The target was a DUF2577 domain-containing protein from Clostridium, possibly a single domain of it.

Target sequence: MFKDRENIAPPNFLIGKVVTLDPIKISINNGAAYFTEGQNLKVCETLKTMTGTIIVNGESQTFSIKRDLNENDEILCFPLNNKYFIAFDKI

Starting binder, a nanobody numbered sequentially along its chain: QVQLQESGGGLVQAGGSLRLSCTYSGQGVDIFFIGWFRQAPGKERETVATIFFADDLTQYADAVKGRFTISRDNAKDTVYLEMNSLKPEDTAVYYCASFSIDRYYNYAFNWGQGTQVTVSS

Co-folded model of the target and the binder:
């Protein structure tokens, strides 16, 4: 009789805190380490700016929506690999 | 589970040097980083220096930049903190700690017991 297999759990999220915006840098574990975009942090595009087109009266127009990211905002994060964290979304 | 043991603390006069060692053990996990942290009496624990294992990227608190150097020796499973130009305000218990992840993405933050560093005037 085969034993029931346990499903592998999804990655646990970490909560990071925004420290700077240019570049985006977050801290984890109350400043134990910092993850910086361009070094060891990758930031999901939906956290930044969305752009697109709409049709108004038969004419194509563009739009953009910028997320309001501020210092001390809390960010859901998870590892991509043993080097990079992903900043997924603001909570 | 990672276990860590600090050594090398002691009493030193201002302007002096010490090297702290953090020997780590435990297999079956990926260490993301090991850091040195310190806590002075009546103060919150603060980060001193961190080394990332994937690429040896280092980070330092502003108060210790240029005076302290974190490094590792993989052959000895040891992370070092070389402390130079020591000041009385560096007096604290120094801890090393690891941040690791297993293959199921469970995080673990493990601490050593600490070693006292005292810098006299």
């Amino acid at each position: 009789m085969f034993k029931d297999r346990e499903n592998i759990a999804p990655p646990n999220f970490l909560i990071g805190k925004v420290v700077t915006l240019d570049p985006i840098k977050i801290s984890i574990n109350n400043g134990a380490a910092y993850f910086t975009e361009g070094q060891n942090l990758k930031v999901c595009e939906t956290l930044k700016t969305m752009t697109g087109t709409i049709i108004v009266n038969g004419e194509s127009q563009t739009f953009s929506i910028k997320r309001d990211l501020n210092e001390n905002d809390e960010i859901l994060c998870f590892p991509l690999n043993n080097k990079y964290f992903i900043a997924f979304d603001k909570i | 589970q990672v276990q860590l043991q600090e050594s090398g603390g002691g009493l030193v006069q201002a302007g002096g040097s010490l090297r702290l060692s953090c020997t780590y053990s435990g297999q079956g996990v990926d260490i993301f980083f090991i850091g040195w942290f310190r806590q002075a009496p009546g103060k919150e624990r603060e980060t001193v220096a961190t080394i990332f294992f994937a690429d040896d990227l280092t980070q330092y608190a502003d108060a210790v930049k240029g005076r302290f150097t974190i490094s590792r020796d993989n052959a000895k499973d040891t992370v070092y903190l070389e402390m130079n130009s020591l000041k009385p305000e560096d007096t604290a218990v120094y801890y090393c700690a690891s941040f690791s992840i297993d293959r199921y993405y469970n995080y673990a933050f493990n601490w050593g017991q600490g070693t006292q560093v005292t810098v006299s005037s």

The structures and binding effects described here were computed, not measured.

The first design changed binder Ala108 to Tyr and Phe109 to Trp, both in CDR3, and was predicted to stabilize the complex relative to the starting nanobody. Position 108 made no consistent contact as either residue. Phe109 had rested against target Ala32, and the larger indole of Trp109 kept that contact while also reaching Asn29. The added coverage was a plausible source of the gain, although this design could not separate the two mutations. Both were retained in the reference, the best design so far and the basis for the next.

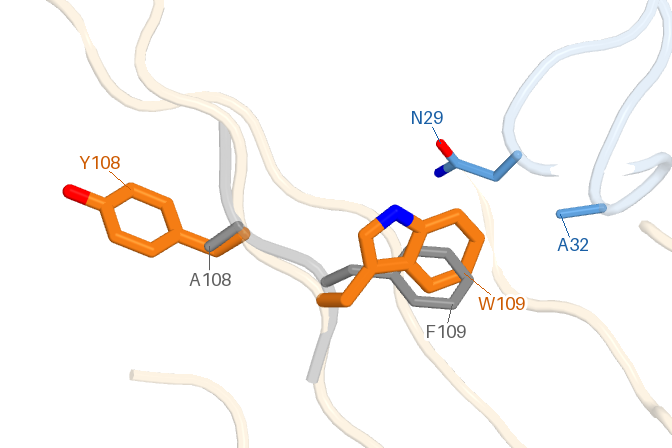
Binder Phe109 to Trp and Ala108 to Tyr are shown with target Asn29 and Ala32, with old side chains gray, new ones orange and target residues blue. In every panel, a dashed line is a polar contact in that particular model; the text follows the consensus of the predictions, so the two can differ.

Mutating binder Phe52 to Tyr and Asp55 to Tyr in CDR2 made the nanobody much less likely to bind, by the model. Phe52 had lain against target Ala33 and Phe35, and Asp55 had formed a salt bridge with Lys83. The variant could not be placed reliably, so its contacts were unknown. Removing the negative charge or adding a hydroxyl beside a nonpolar patch could each have been costly. Neither mutation was kept.

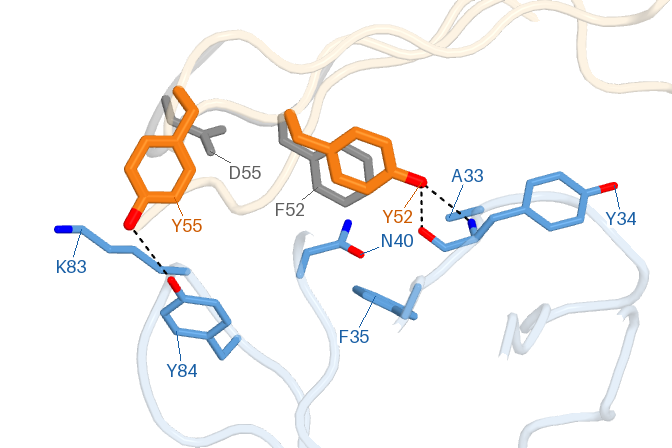
Binder Phe52 to Tyr and Asp55 to Tyr are shown near target Ala33, Phe35 and Lys83.

Binder Tyr107 to Ile, in CDR3, was expected to enhance affinity. The tyrosine had hydrogen-bonded to the backbone of target Asn12 and touched Asn12, Leu14 and Pro79, whereas isoleucine met Asn12, Phe13 and Phe85. Among other shifts, binder Asn106 gained contact with target Pro10, and binder Thr50 lost its hydrogen bond to the backbone of target Ala32. A branched aliphatic side chain apparently fitted against the two phenylalanines well enough to outweigh the lost polar interactions. Ile107 entered the reference.

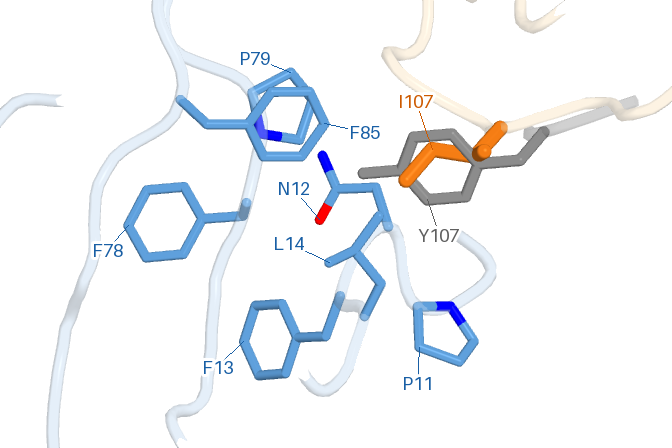
Binder Tyr107 to Ile is shown with target Asn12, Phe13, Leu14, Pro79 and Phe85.

Replacing binder Phe99 with Arg in CDR3 was predicted to destabilize the complex severely. The phenyl ring had sat against target Leu14, Ile28 and Phe85, a wholly hydrophobic group of strand residues. Arginine only grazed Leu14 and Asn29, probably because its charged tip found no partner among those side chains and could not replace the ring's packing. The reference kept Phe99.

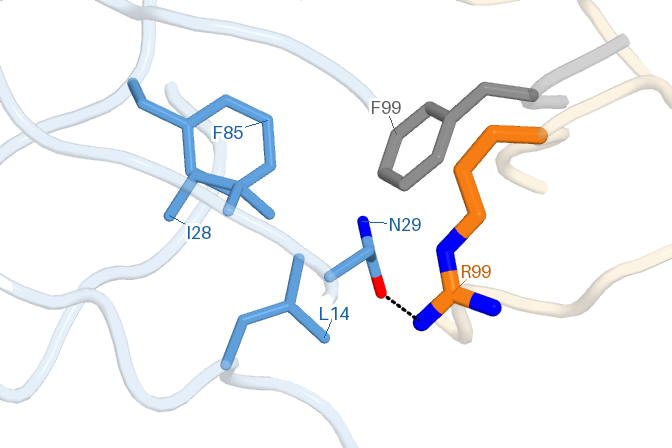
Binder Phe99 to Arg is shown with target Leu14, Ile28, Asn29 and Phe85.

With binder Ile107 changed to Val, the next design was less likely to bind, according to the model. Valine touched target Pro79 in place of Asn12, Phe13 and Phe85, and neighboring binder Asn106 lost contact with target Pro10. Because valine is also branched and nonpolar but one carbon shorter, the result suggested that reach mattered here as well as hydrophobicity. Ile107 stayed.

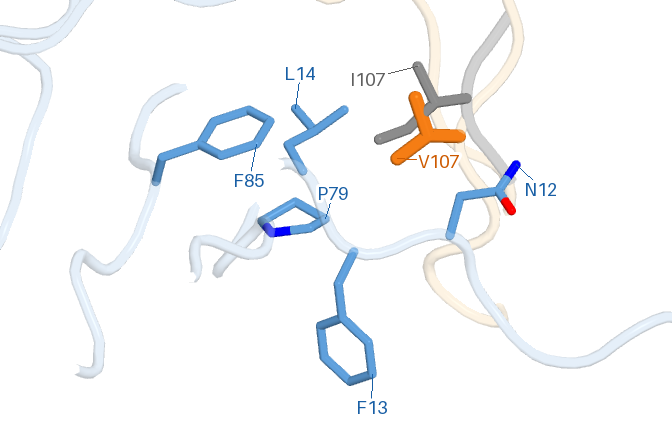
Binder Ile107 to Val is shown with target Asn12, Phe13, Pro79 and Phe85.

Binder Ile31 to Val, in CDR1, left predicted affinity essentially unchanged. Neither side chain engaged the target consistently, so the shortening presumably removed nothing from the interface. The mutation was not adopted.

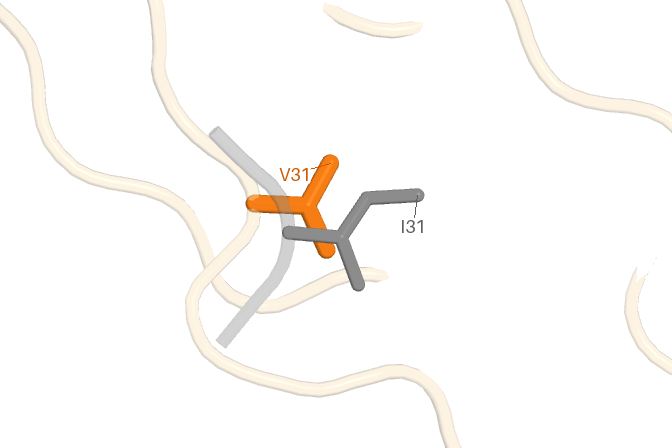
Binder Ile31 to Val is shown, with no target residue near enough to be drawn.

A design combining binder Ala54 to Arg in CDR2 with Tyr104 to Phe in CDR3 was expected to reduce affinity. Ala54 had touched target Lys83. Arginine kept this contact and added a hydrogen bond to Asn82, but it brought a positive charge close to the lysine, and the salt bridge from binder Asp55 disappeared. Position 104 made no lasting contact before or after, although binder Tyr105 lost its hold on target Pro79. Repulsion at Lys83 was a reasonable explanation, but the mutations were not tested apart, and both were discarded.

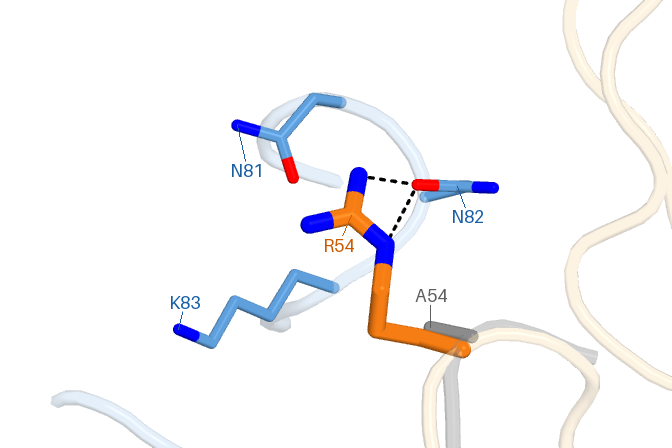
Binder Ala54 to Arg is shown with target Asn81, Asn82 and Lys83.

The mutation of binder Phe52 to Ser was predicted to destabilize the complex. Phenylalanine had packed against target Phe35, while the small, polar serine made no persistent contact. Binder Phe33 and Phe99 also lost contact with target Ile28 and Leu14, respectively, and new contacts near target Pro79, Asn81 and Asn82 did not compensate. The ring at position 52 therefore seemed to help seat the wider hydrophobic surface, and it was retained.

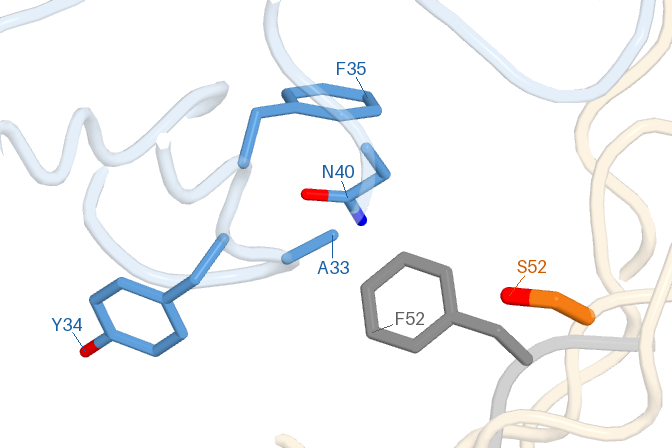
Binder Phe52 to Ser is shown near target Ala33, Tyr34 and Phe35.

Returning binder Trp109 to Phe, with Tyr108 left in place, was expected to reduce affinity sharply. Tryptophan had covered target Asn29 and Ala32, but phenylalanine only brushed Asn29. Binder Thr50 regained its hydrogen bond to the backbone of target Ala32, without rescuing the design. This single mutation showed that the prediction depended on Trp109 in this background, probably for its broader ring, and left the contribution of Tyr108 unresolved. The reference was unchanged.

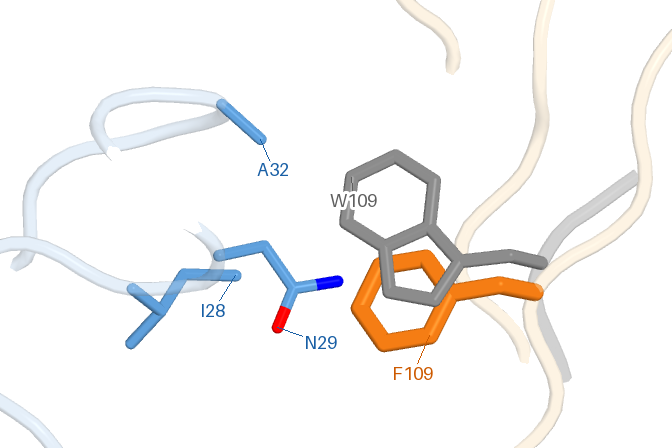
Binder Trp109 to Phe is shown with target Ile28, Asn29 and Ala32.

Binder Val29 to Gly, in CDR1, made the nanobody more likely to bind, by the model. Neither residue had a stable contact with the target, and the only gain was between binder Ile101 and target Phe85. Glycine may have let the loops settle differently, but the contacts did not establish a cause. Gly29 was carried into the reference.

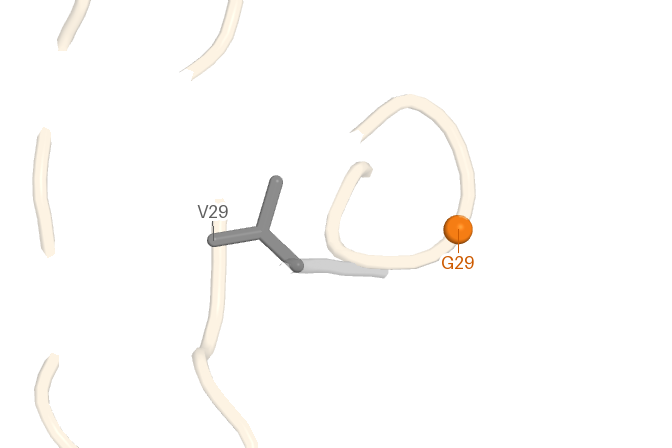
Binder Val29 to Gly is shown with the old binder overlaid on the new pose and no target residue near enough to be drawn.

Changing binder Asn106 to Phe in CDR3 had no appreciable effect on the predicted stability of the complex. Asparagine had touched target Pro10, and phenylalanine touched Asn12 instead. One contact along this target loop seemed simply to have been traded for another, so Asn106 remained.

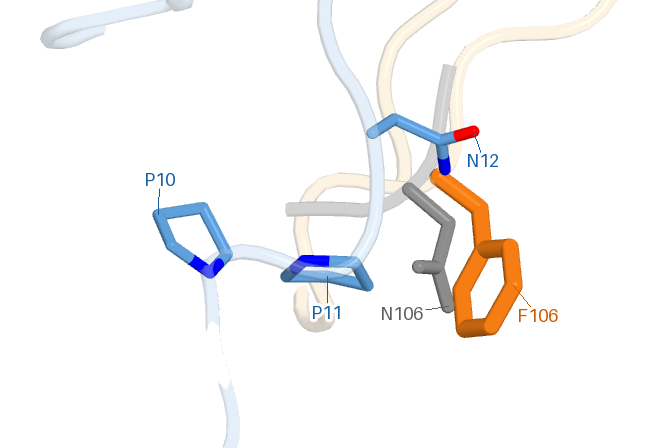
Binder Asn106 to Phe is shown with target Pro10, Pro11 and Asn12.

Two CDR2 mutations, binder Phe52 to Arg and Leu57 to Arg, were together predicted to destabilize the complex greatly. The original residues had rested on target Phe35 and Gln39, respectively, and the variant had no dependable binding geometry. Losing the ring at position 52 had already been unfavorable with serine, and two added positive charges on the loop facing target Lys83 may have compounded the loss. The effect of Arg57 alone was unknown. Both mutations were dropped.

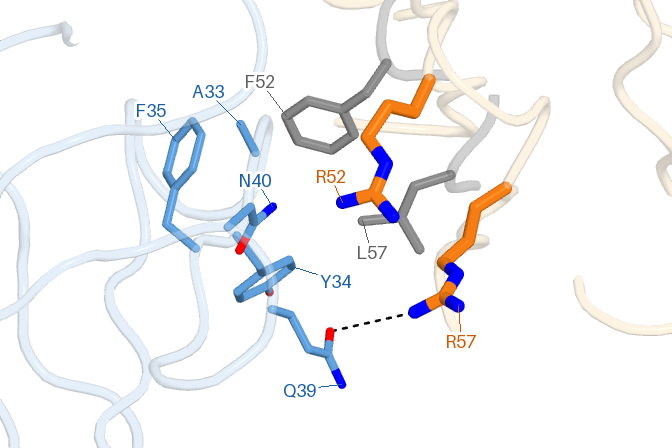
Binder Phe52 to Arg and Leu57 to Arg are shown near target Phe35 and Gln39.

The design carrying binder Gln59 to Leu in CDR2 and Phe99 to Lys in CDR3 was far less likely to bind, by the model. Gln59 had packed against target Tyr34 and hydrogen-bonded to its backbone, a bond that a leucine side chain cannot make. Lysine put a charge where Phe99 had met target Leu14, Ile28 and Phe85. The placement of the variant was too uncertain to assign contacts. The result agreed with that for Arg99, but the share due to Leu59 could not be determined, and neither mutation was kept.

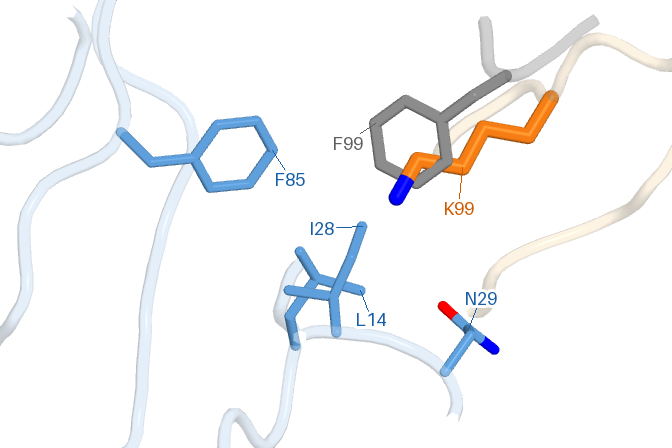
Binder Phe99 to Lys is shown with target Leu14, Ile28 and Phe85, with the variant overlaid on the earlier design's pose.

Binder Phe32 to Ala, in CDR1, was expected to reduce affinity. The ring had spanned target Phe35, Asn82, Lys83 and Phe85, whereas the methyl group barely reached Asn82. Binder Ile107 picked up a contact with target Pro79, but this apparently did not offset the lost packing. Phe32 stayed in the reference.

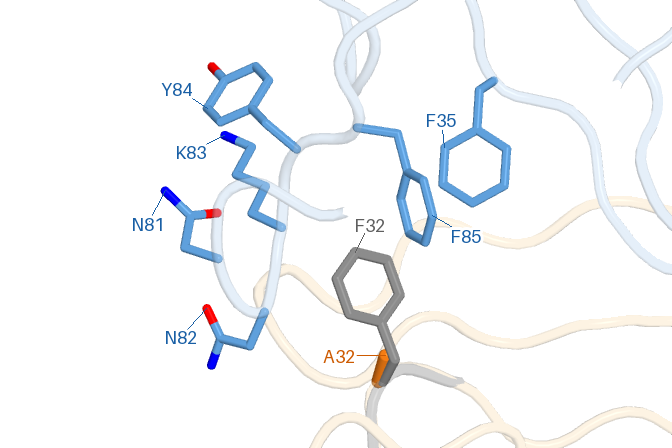
Binder Phe32 to Ala is shown with target Phe35, Asn82, Lys83 and Phe85.

Binder Phe32 to Ser was predicted to destabilize the complex as well. Serine hydrogen-bonded to the backbone of target Asn82, and binder Phe33 moved into contact with target Phe35, but the packing supplied by the original ring was gone. Taken with the alanine result, this suggested that the site called for a large nonpolar side chain and that a hydrogen bond was no substitute. The mutation was set aside.

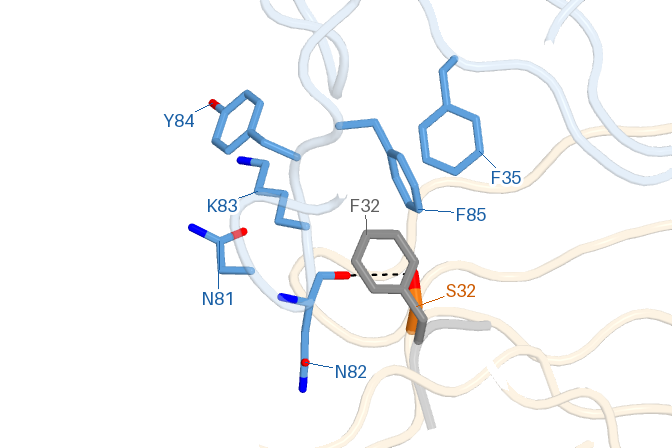
Binder Phe32 to Ser is shown with target Phe35, Asn82, Lys83 and Phe85.

Restoring binder Ile107 to Tyr was expected to reduce affinity. In the reference, Ile107 contacted target Asn12, Phe13, Leu14 and Phe85, and its backbone hydrogen-bonded to that of Pro11. Tyrosine recovered its bond to the Asn12 backbone and its contact with Pro79 but gave up Pro11, Phe13 and Phe85. Binder Thr50, Tyr105 and Asn106 gained hydrogen bonds, while binder Phe99 lost contact with target Phe85. As in the earlier comparison, close nonpolar packing appeared to count for more than added polar contacts, and Ile107 was kept.

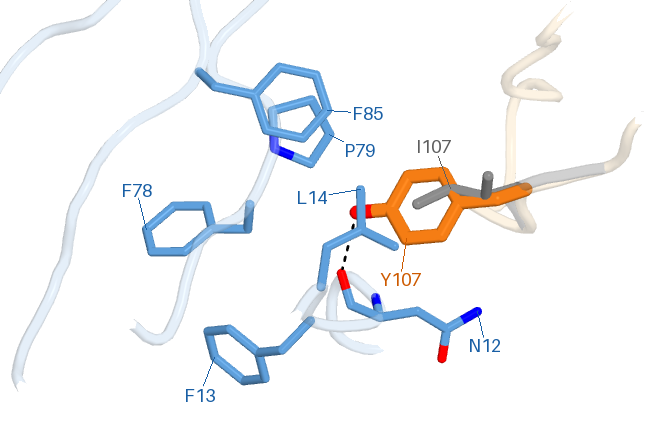
Binder Ile107 to Tyr is shown with target Asn12, Phe13, Leu14, Pro79 and Phe85, with the old binder overlaid on the new pose.

The best design overall carried Val29 to Gly, Tyr107 to Ile, Ala108 to Tyr and Phe109 to Trp. By the model, it was much more likely to bind than the starting nanobody, and its interface was predicted with confidence.

Final binder sequence: QVQLQESGGGLVQAGGSLRLSCTYSGQGGDIFFIGWFRQAPGKERETVATIFFADDLTQYADAVKGRFTISRDNAKDTVYLEMNSLKPEDTAVYYCASFSIDRYYNIYWNWGQGTQVTVSS

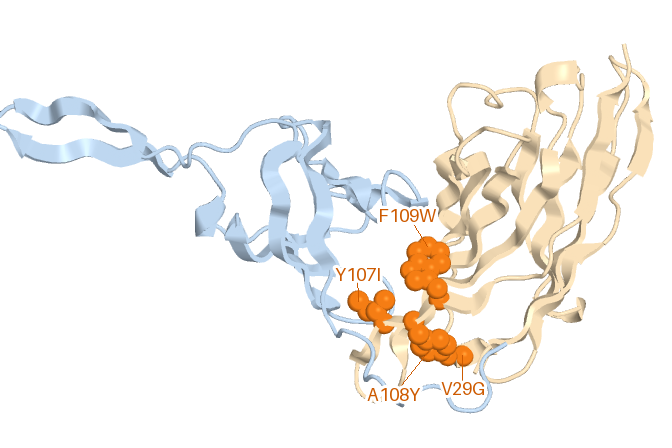
The whole final complex is shown with the target pale blue, the binder pale orange and the side chains that differ from the start as orange spheres.

For this target, the predictions favored a binder that covered the hydrophobic strand residues with large, well-fitted side chains. These were Phe99 against target Leu14, Ile28 and Phe85, Phe32 against target Phe35 and Phe85, Phe52 against target Phe35, and Trp109 over target Asn29 and Ala32. Binder position 107 did best with isoleucine, which reached target Phe13 and Phe85 where valine and tyrosine did not. Glycine was preferred to valine at binder position 29 for reasons that remained unclear, while the substitutions tried at 31 and 106 made little difference.

The favored designs also preserved the salt bridge from binder Asp55 to target Lys83 and the hydrogen bond from binder Gln59 to the backbone of target Tyr34, though neither was tested alone. The predictions argued against shrinking the aromatic side chains, placing a positive charge at binder position 99 or, less certainly, beside target Lys83, and giving up hydrophobic packing in exchange for hydrogen bonds.